# Mutating a minibinder against a LuxR-family regulator

The target is a bacterial transcriptional regulator of the LuxR family.

Target sequence: MNRELHQLFSDTSDHVGSAPRIPVRDGSIALRLIDGRERGVLLQRIHTRRDGSVVVLLFDGSDRAQLTEFLENDPYNDVLAPQYRAIVDSVERRQHRSASVRPIASVADCYSELDVLALMRTVCATRGGTYALFHWLSMSATSPVAGGVIDTHVILAACPPNWLQVYERRVVTDPVLEYARSNVMPARGFESFGSSNGPWFAREAALYGLRSNVFLPANRGSDEGKVFGLLHVSSSEARPAGEDTIWQGQRELRGLAEELLDWPAIRFRRAAAAQYQLSDAERIVLQWIRRGGDATHAAADLALTQRQIYRLYKSIKIKMGRDDIRACARMASDAGLIDRVD

Starting binder: SFFRNFGLQAAMFLSEEDLLLFIENYEELEKLFDKFLKELRKVRKENKGDEEAERKALEKIFEFFEKRFGYEIAEAMYLYLREFMAYERLREER

In silico complex, binder last:
Amino acid sequence: MNRELHQLFSDTSDHVGSAPRIPVRDGSIALRLIDGRERGVLLQRIHTRRDGSVVVLLFDGSDRAQLTEFLENDPYNDVLAPQYRAIVDSVERRQHRSASVRPIASVADCYSELDVLALMRTVCATRGGTYALFHWLSMSATSPVAGGVIDTHVILAACPPNWLQVYERRVVTDPVLEYARSNVMPARGFESFGSSNGPWFAREAALYGLRSNVFLPANRGSDEGKVFGLLHVSSSEARPAGEDTIWQGQRELRGLAEELLDWPAIRFRRAAAAQYQLSDAERIVLQWIRRGGDATHAAADLALTQRQIYRLYKSIKIKMGRDDIRACARMASDAGLIDRVD
Amino acid sequence: SFFRNFGLQAAMFLSEEDLLLFIENYEELEKLFDKFLKELRKVRKENKGDEEAERKALEKIFEFFEKRFGYEIAEAMYLYLREFMAYERLREER
Repeated sequence: MNRELHQLFSDTSDHVGSAPRIPVRDGSIALRLIDGRERGVLLQRIHTRRDGSVVVLLFDGSDRAQLTEFLENDPYNDVLAPQYRAIVDSVERRQHRSASVRPIASVADCYSELDVLALMRTVCATRGGTYALFHWLSMSATSPVAGGVIDTHVILAACPPNWLQVYERRVVTDPVLEYARSNVMPARGFESFGSSNGPWFAREAALYGLRSNVFLPANRGSDEGKVFGLLHVSSSEARPAGEDTIWQGQRELRGLAEELLDWPAIRFRRAAAAQYQLSDAERIVLQWIRRGGDATHAAADLALTQRQIYRLYKSIKIKMGRDDIRACARMASDAGLIDRVD
Repeated sequence: SFFRNFGLQAAMFLSEEDLLLFIENYEELEKLFDKFLKELRKVRKENKGDEEAERKALEKIFEFFEKRFGYEIAEAMYLYLREFMAYERLREER
């Protein structure tokens, strides 16, 4: 108990640390505060559903009252209340850090999930959106997509966080997620899919200010068809006017949804780039190796001697900590530092 | 590649520190995934598909990864192995 409480608060530093999972009746839960510095505090909640799927909730945890309400309504509050209270107090002590904001024009310009959330708010607000959520869903790499087996479900939420707890109660029956699996066209309203579950989602969402809802699937950019996304833009204005306003912006919002689908790849690439700091020449060498070329091809492309190319091989191996240049090229390709070769 | 999709999932729920550790150990984690998948298949065959035997084996595998790579990487590897074994069970039933 005391170790778990202490661990929950270890993420108050400038460095993001790991938090242990806390066993509960239905699986496990972890709650982390991630210091966003001038952007504020990112709250990450990880929990496991009974079917083994992993859910990651990501939202701005800087508002103490909103965070308190979220944690007090959490299904595990009766077991974890002391830990939840301590987290709320920790956020209050951190002071407000959102005073300095640099412009963010695209997902590619985002450094953190707080940047992504800020971009979502800004773009959606210009199209009449009060709130926005982005669902990123991964199906098992080896599982058929039929039947709705979700491996990982990530929700980036620029909305009242309490909606997430209500949504989770019946998420497996959400007709919109089922629609987004195989459809790319935007849709309006939870009730537009003929599902008997649509009215429940519409009614409950409205209690949290999500009174008009537009849904924008994202399938492009997913690897091997096993990843899809859904941008959910809502307005506190009732239907049909609130929906009509958002709908008029659907082209821009579809573009945002496709960019958001790429965020995990952007994050992966950025982490690898920061760690390895490969030069342009080194990336060109790795690209040739990945394509099945050799030092002769790279030498010609860079106007260097083969001896100079082998010096680049040595530099790459040192920077990447690997003895095999082909392993370096594969890692660079998988992380997006060079173009993939199928 | 198959393991790249795992890296994208890891990028969504690993901390930046653990993501860098995952990147540093990428090939080792891939080899260990393949090794433990073979061991889980063996457990399934030797125990006639007993789910409790597989769960216990998965828990030992989690402890191995946790000790070596920390909790979050261990969770990711556990989930991915479990999903792969679940898929193979469905395929065998058909």

Every structure and binding change described here is a computational prediction, not an experimental observation.

## Along binder helix 2

Trial 1 makes L19Q in the starting design, our incumbent. Binder L19 rests against target R267, F268 and A271. Is the variant predicted to be a poorer binder?

Prediction: Yes, far poorer, with no reliable bound structure. A polar amide probably cannot replace leucine on this largely nonpolar surface.

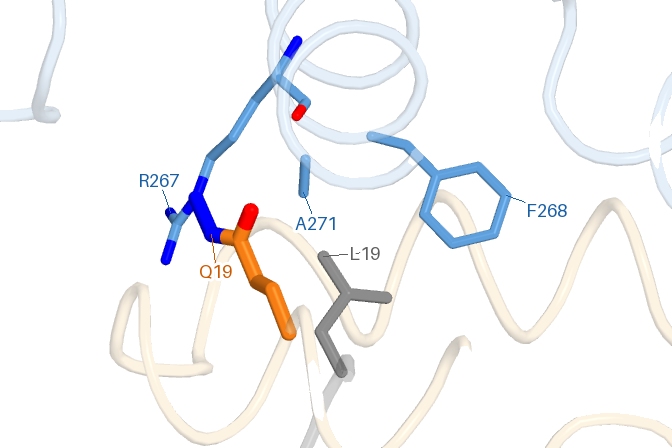
L19Q beside target R267, F268 and A271, with the old side chain gray, the new one orange and target residues blue. Throughout, dashed lines are the polar contacts of just the one model drawn; the text goes by what most predictions agree on, which may be fewer bonds.

Trial 2, E30S, replaces a binder glutamate that forms a salt bridge with target R330. Might we expect weaker binding?

Prediction: No, binding should be similar, and the incumbent stays. The binder shifts and S30 finds no lasting partner, suggesting that the bridge is dispensable.

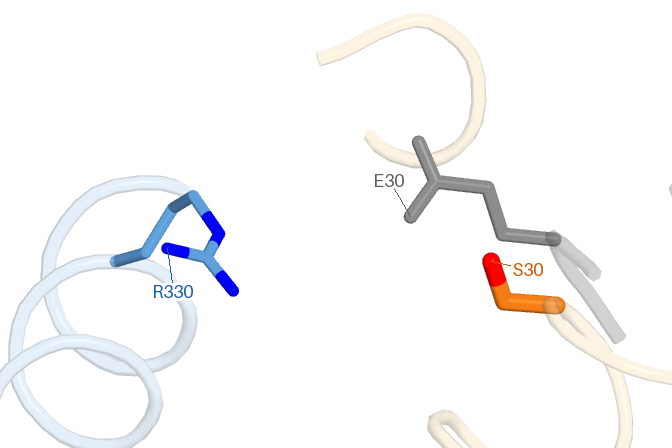
E30S beside target R330.

Trial 3 returns to the binder leucine on target R267, F268 and A271. Does L19Y do anything to modelled binding?

Prediction: Yes, it weakens it greatly, leaving no dependable placement. Since glutamine also fails, the site probably prefers a side chain both nonpolar and modest in size.

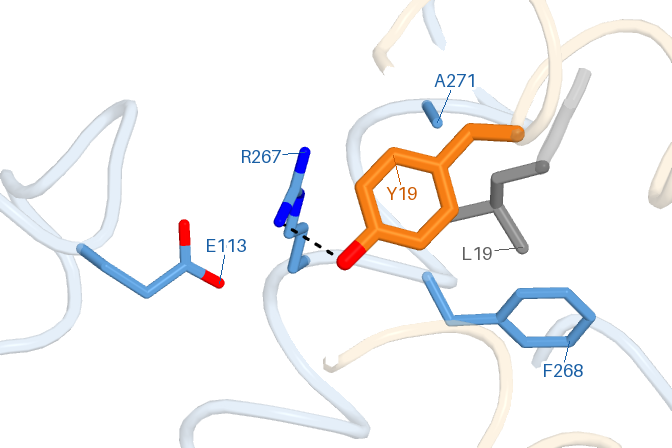
L19Y with target E113, R267, F268 and A271.

Trial 4 is I23E. Binder I23 nestles among target F268, A271, A272, Y276 and M331, and its backbone hydrogen-bonds to Y276 and R322. Is this a poorer predicted binder?

Prediction: Yes, far poorer, and how it would dock is uncertain. Burying a charge in this hydrophobic pocket likely costs too much.

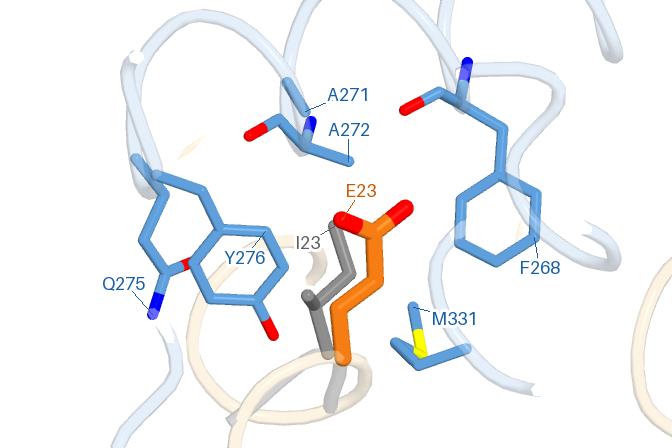
I23E laid onto the incumbent's pose, among target F268, A271, A272, Y276 and M331.

## Around the target's strands

Trial 5 combines M12L/F13M/E27D. Binder M12 touches target W136, V154 and P264, binder F13 touches target V56 and T152, and binder E27 pairs with target R322. Should we expect poorer binding?

Prediction: No, it should bind better, and it becomes the incumbent. L12 and D27 keep the same partners, while M13 trades packing for a backbone hydrogen bond to target Q44. The binder shifts, perhaps into a better fit, but no single mutation can take the credit.

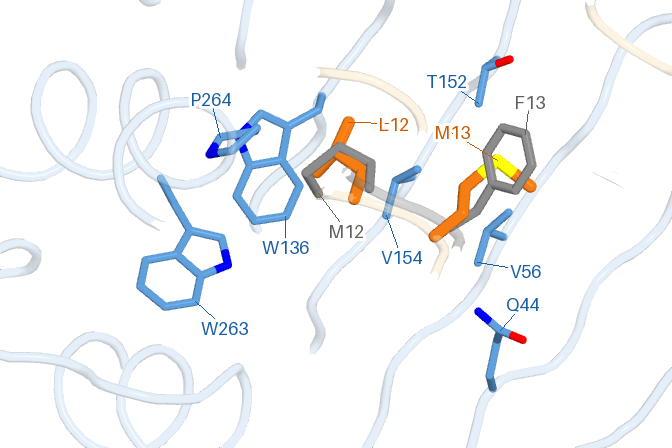
M12L and F13M with target Q44, V56, W136, T152, V154 and P264.

Trial 6 moves to helix 4, where binder E75 now forms salt bridges with target R21 and R32. Does E75N change computed binding at all?

Prediction: Not really, so E75 stays. N75 makes no persistent contact; water may compensate for the lost charge pairs.

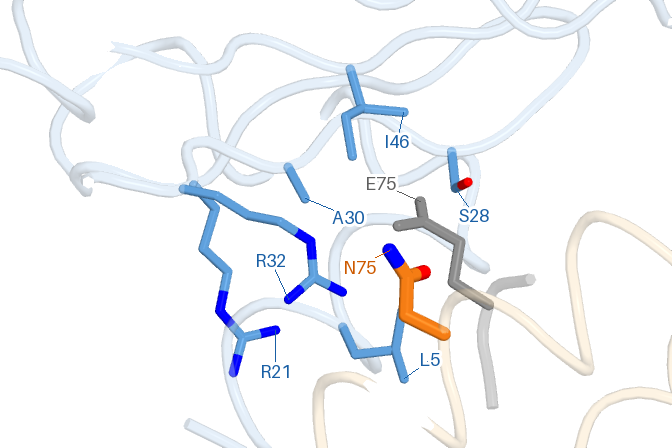
E75N near target R21, S28, A30 and R32.

Trial 7 is M13L/L19R/Y87I. The binder's M13 backbone bonds to target Q44, its L19 lies on target R267 and A271, and its Y87 grazes target T142. Is the variant predicted to trail the incumbent?

Prediction: Yes, by a long way, with no trustworthy complex. Placing arginine beside target R267 is a plausible cause, given the earlier results at 19, though the other mutations may contribute.

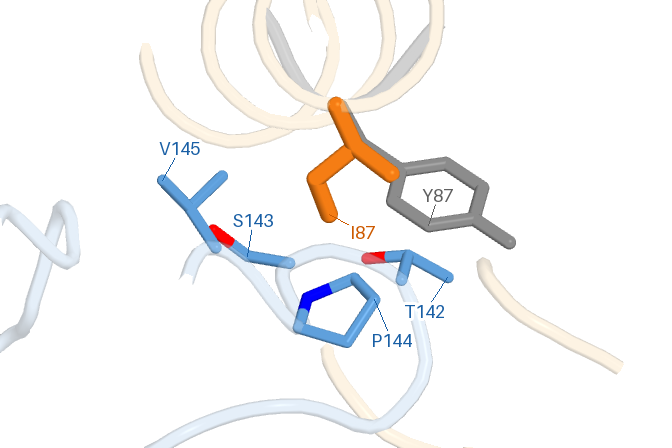
Y87I laid onto the incumbent's pose, near target T142, S143, P144 and V145.

Trial 8, E83K, reverses the charge of a binder residue that only brushes target D151 and T152. Might binding be expected to suffer?

Prediction: No, it should improve, and K83 is carried forward. The lysine lies against target G52 and forms a salt bridge with D151, likely turning repulsion into attraction. The binder also repositions, bringing its M13 onto target I46 while losing hydrogen bonds from its R4 and R82.

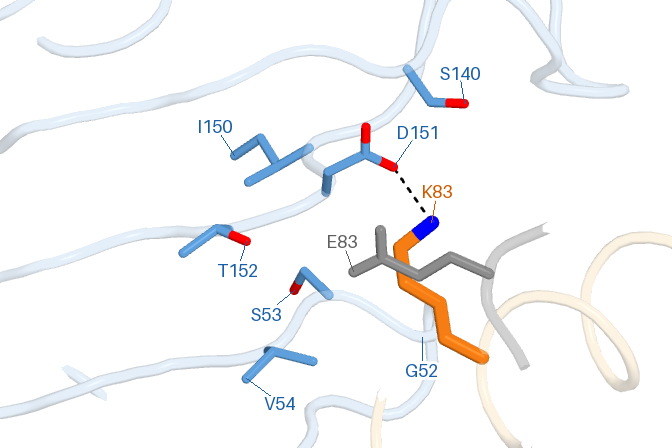
E83K with target G52, D151 and T152.

Trial 9 is Y26F/E75L/Y78S. Binder Y26 touches target M331, binder E75 now hydrogen-bonds to target S28, and binder Y78 rests on target V24 and bonds to its backbone. Does the trio affect predicted binding?

Prediction: Yes, it weakens it. F26 keeps target M331 and L75 reaches target A30, but S78 loses contact and the binder shifts, shedding hydrogen bonds elsewhere. Losing Y78 may matter, though it is not tested alone.

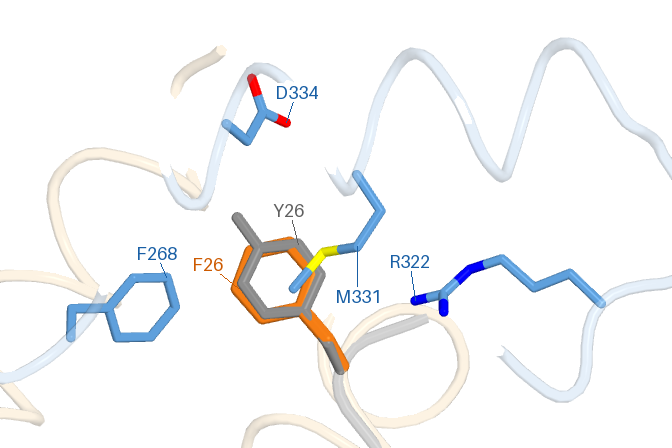
Y26F with target F268, R322, M331 and D334.

Trial 10 is Y80R. Binder Y80 leans on target V54 and hydrogen-bonds to T152. Is the variant a poorer binder in the model?

Prediction: Yes, poorer. R80 gains a salt bridge to target D151 but loses both tyrosine contacts. With binder K83 already serving that aspartate, another positive charge probably cannot repay the loss.

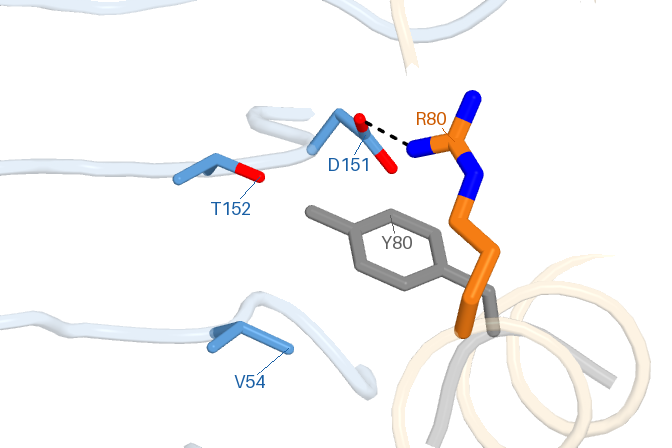
Y80R with target V54, D151 and T152.

## Binder helix 1 and the surrounding contacts

Trial 11 is G7V/Q9T/M13N. Binder G7 skims target F268. Binder Q9 touches target W136 and hydrogen-bonds to S138 and T152, while binder M13 touches target I46 and V54 and bonds through its backbone to Q44. Might we expect poorer binding?

Prediction: Yes, much poorer. V7 meets target F268, T9 hardly reaches target T152, and N13 hydrogen-bonds to target R32 and Q44. Shortening positions 9 and 13 may loosen the grip on the strands, but the effects cannot be separated.

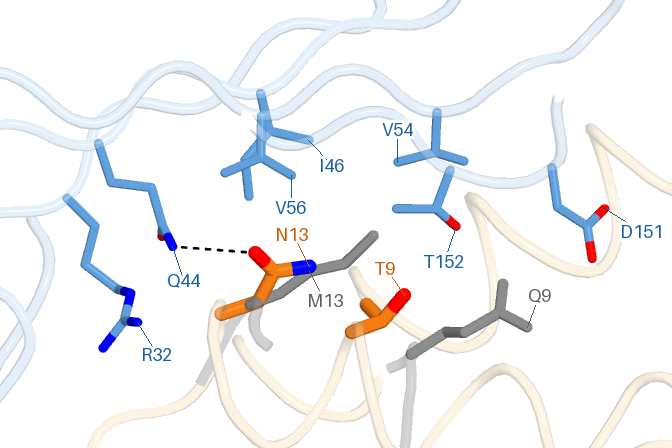
M13N and Q9T with target R32, Q44, I46, V54 and T152.

Trial 12 is Q9M/L19I/R82K. Binder Q9 has the contacts just described, binder L19 covers target R267, F268 and A271, and binder R82 pairs with target D26 and hydrogen-bonds to T48. Does modelled binding change?

Prediction: Yes, it weakens. M9 keeps the packing without the hydrogen bonds, I19 misses target F268, and K82 only grazes target G27. Any of these losses could contribute.

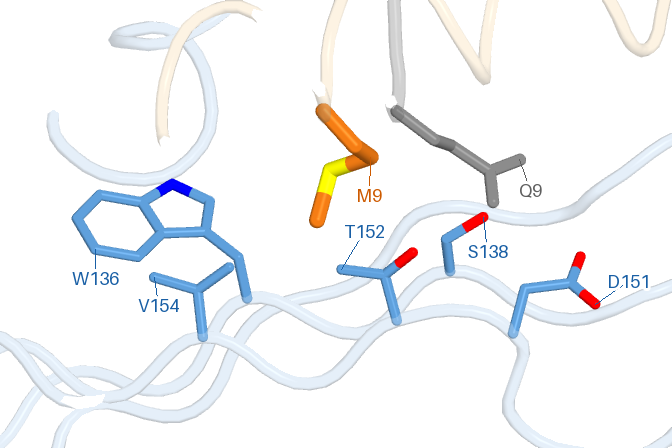
Q9M with target W136, S138 and T152.

Trial 13, G7Y, adds a ring where the binder's glycine scarcely reaches target F268. Is the variant predicted to be poorer than the incumbent?

Prediction: No, it is better, and it takes over. Y7 lies against target F268 and D334 and hydrogen-bonds to the D334 backbone. Filling this space seems to outweigh contacts lost elsewhere on helix 1, and replacing glycine may also steady the helix.

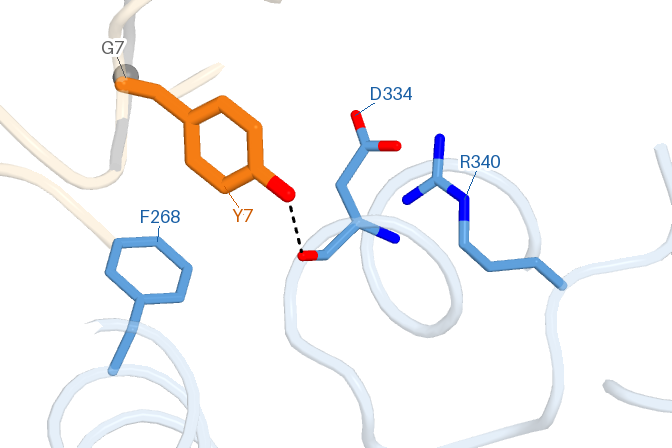
G7Y with target F268, D334 and R340.

Trial 14, Y80N, revisits the binder tyrosine on target V54 and T152. Should weaker binding be expected?

Prediction: Yes, weaker. N80 holds no stable contact. Together with Y80R, this suggests that the site suits tyrosine's combination of ring and hydroxyl.

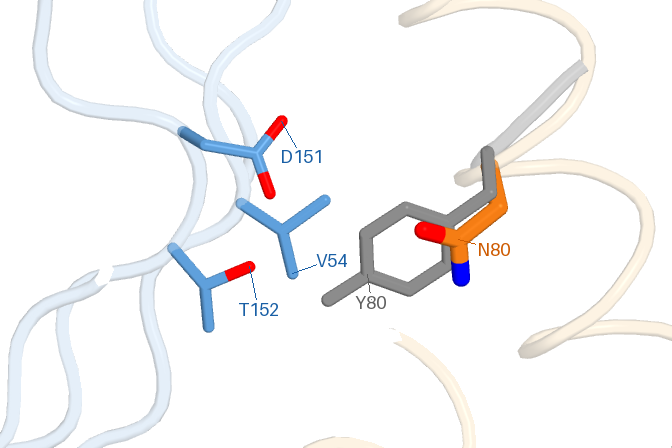
Y80N with target V54, D151 and T152.

Trial 15 is Y7F/L12F/E72G. Binder Y7 contacts target F268 and D334, binder L12 contacts target P264 and Q44, and binder E72 touches target R32 and pairs with R21. Does the combination alter predicted binding?

Prediction: Not really, and the incumbent stands. F7 keeps target F268 but loses its hydrogen bond, and G72 gives up the salt bridge. F12 reaches target L58, W136, V154, W263 and P264, so gains and losses may cancel.

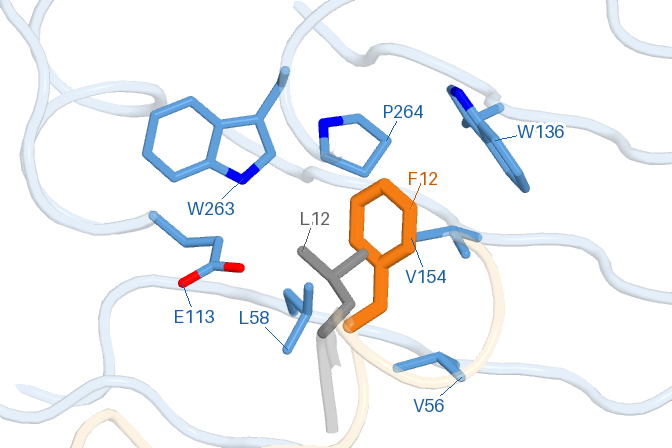
L12F among target L58, W136, V154, W263 and P264.

## Binder helix 3

Trial 16, E66Y, changes a binder residue with no consistent target contact. Is the variant a poorer predicted binder?

Prediction: No, it is about equivalent, so E66 stays. Y66 finds no regular partner either, probably because it lies outside the interface.

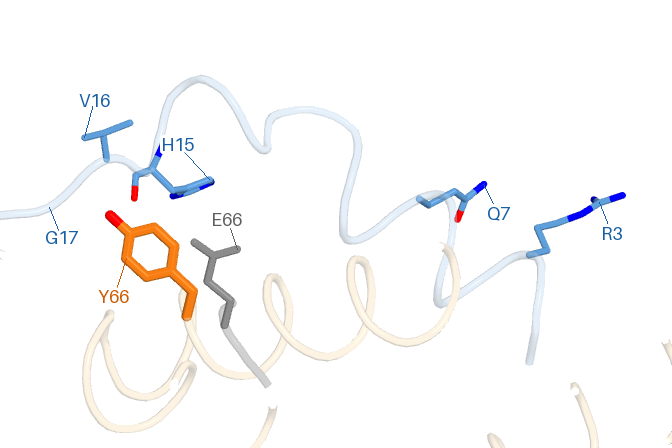
E66Y with target R3, Q7, H15, V16 and G17.

## What this target wants

The best design comes from trial 13. It carries G7Y/M12L/F13M/E27D/E83K and is predicted to bind far better than the start.

Final binder: SFFRNFYLQAALMLSEEDLLLFIENYDELEKLFDKFLKELRKVRKENKGDEEAERKALEKIFEFFEKRFGYEIAEAMYLYLRKFMAYERLREER

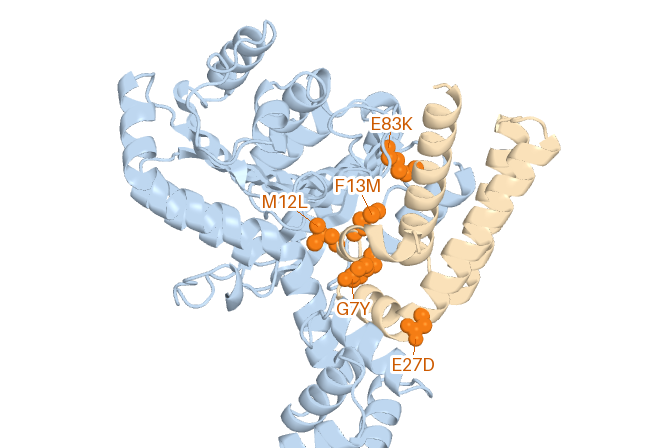
The final complex, with the target pale blue, the binder pale orange and side chains that differ from the start as orange spheres.

The predictions favor a hydrophobic core around target F268 and A271, with leucine at binder position 19, isoleucine at 23 and tyrosine at 7 extending toward target D334. Along the strands, they favor lysine at 83 near target D151 and tyrosine at 80 against target V54 and T152. Binder Q9, L12, M13, D27, Y78 and R82 also look worth keeping, though that evidence comes only from combined mutations.

The predictions argue against polar or bulky replacements at 19, acidic residues at 23 or 83, and arginine or asparagine at 80. Binder positions 30, 66 and 75 tolerate the single mutations tried. A salt bridge alone is a poor guide to predicted binding here: some can go at little cost, and a new one need not make up for lost packing.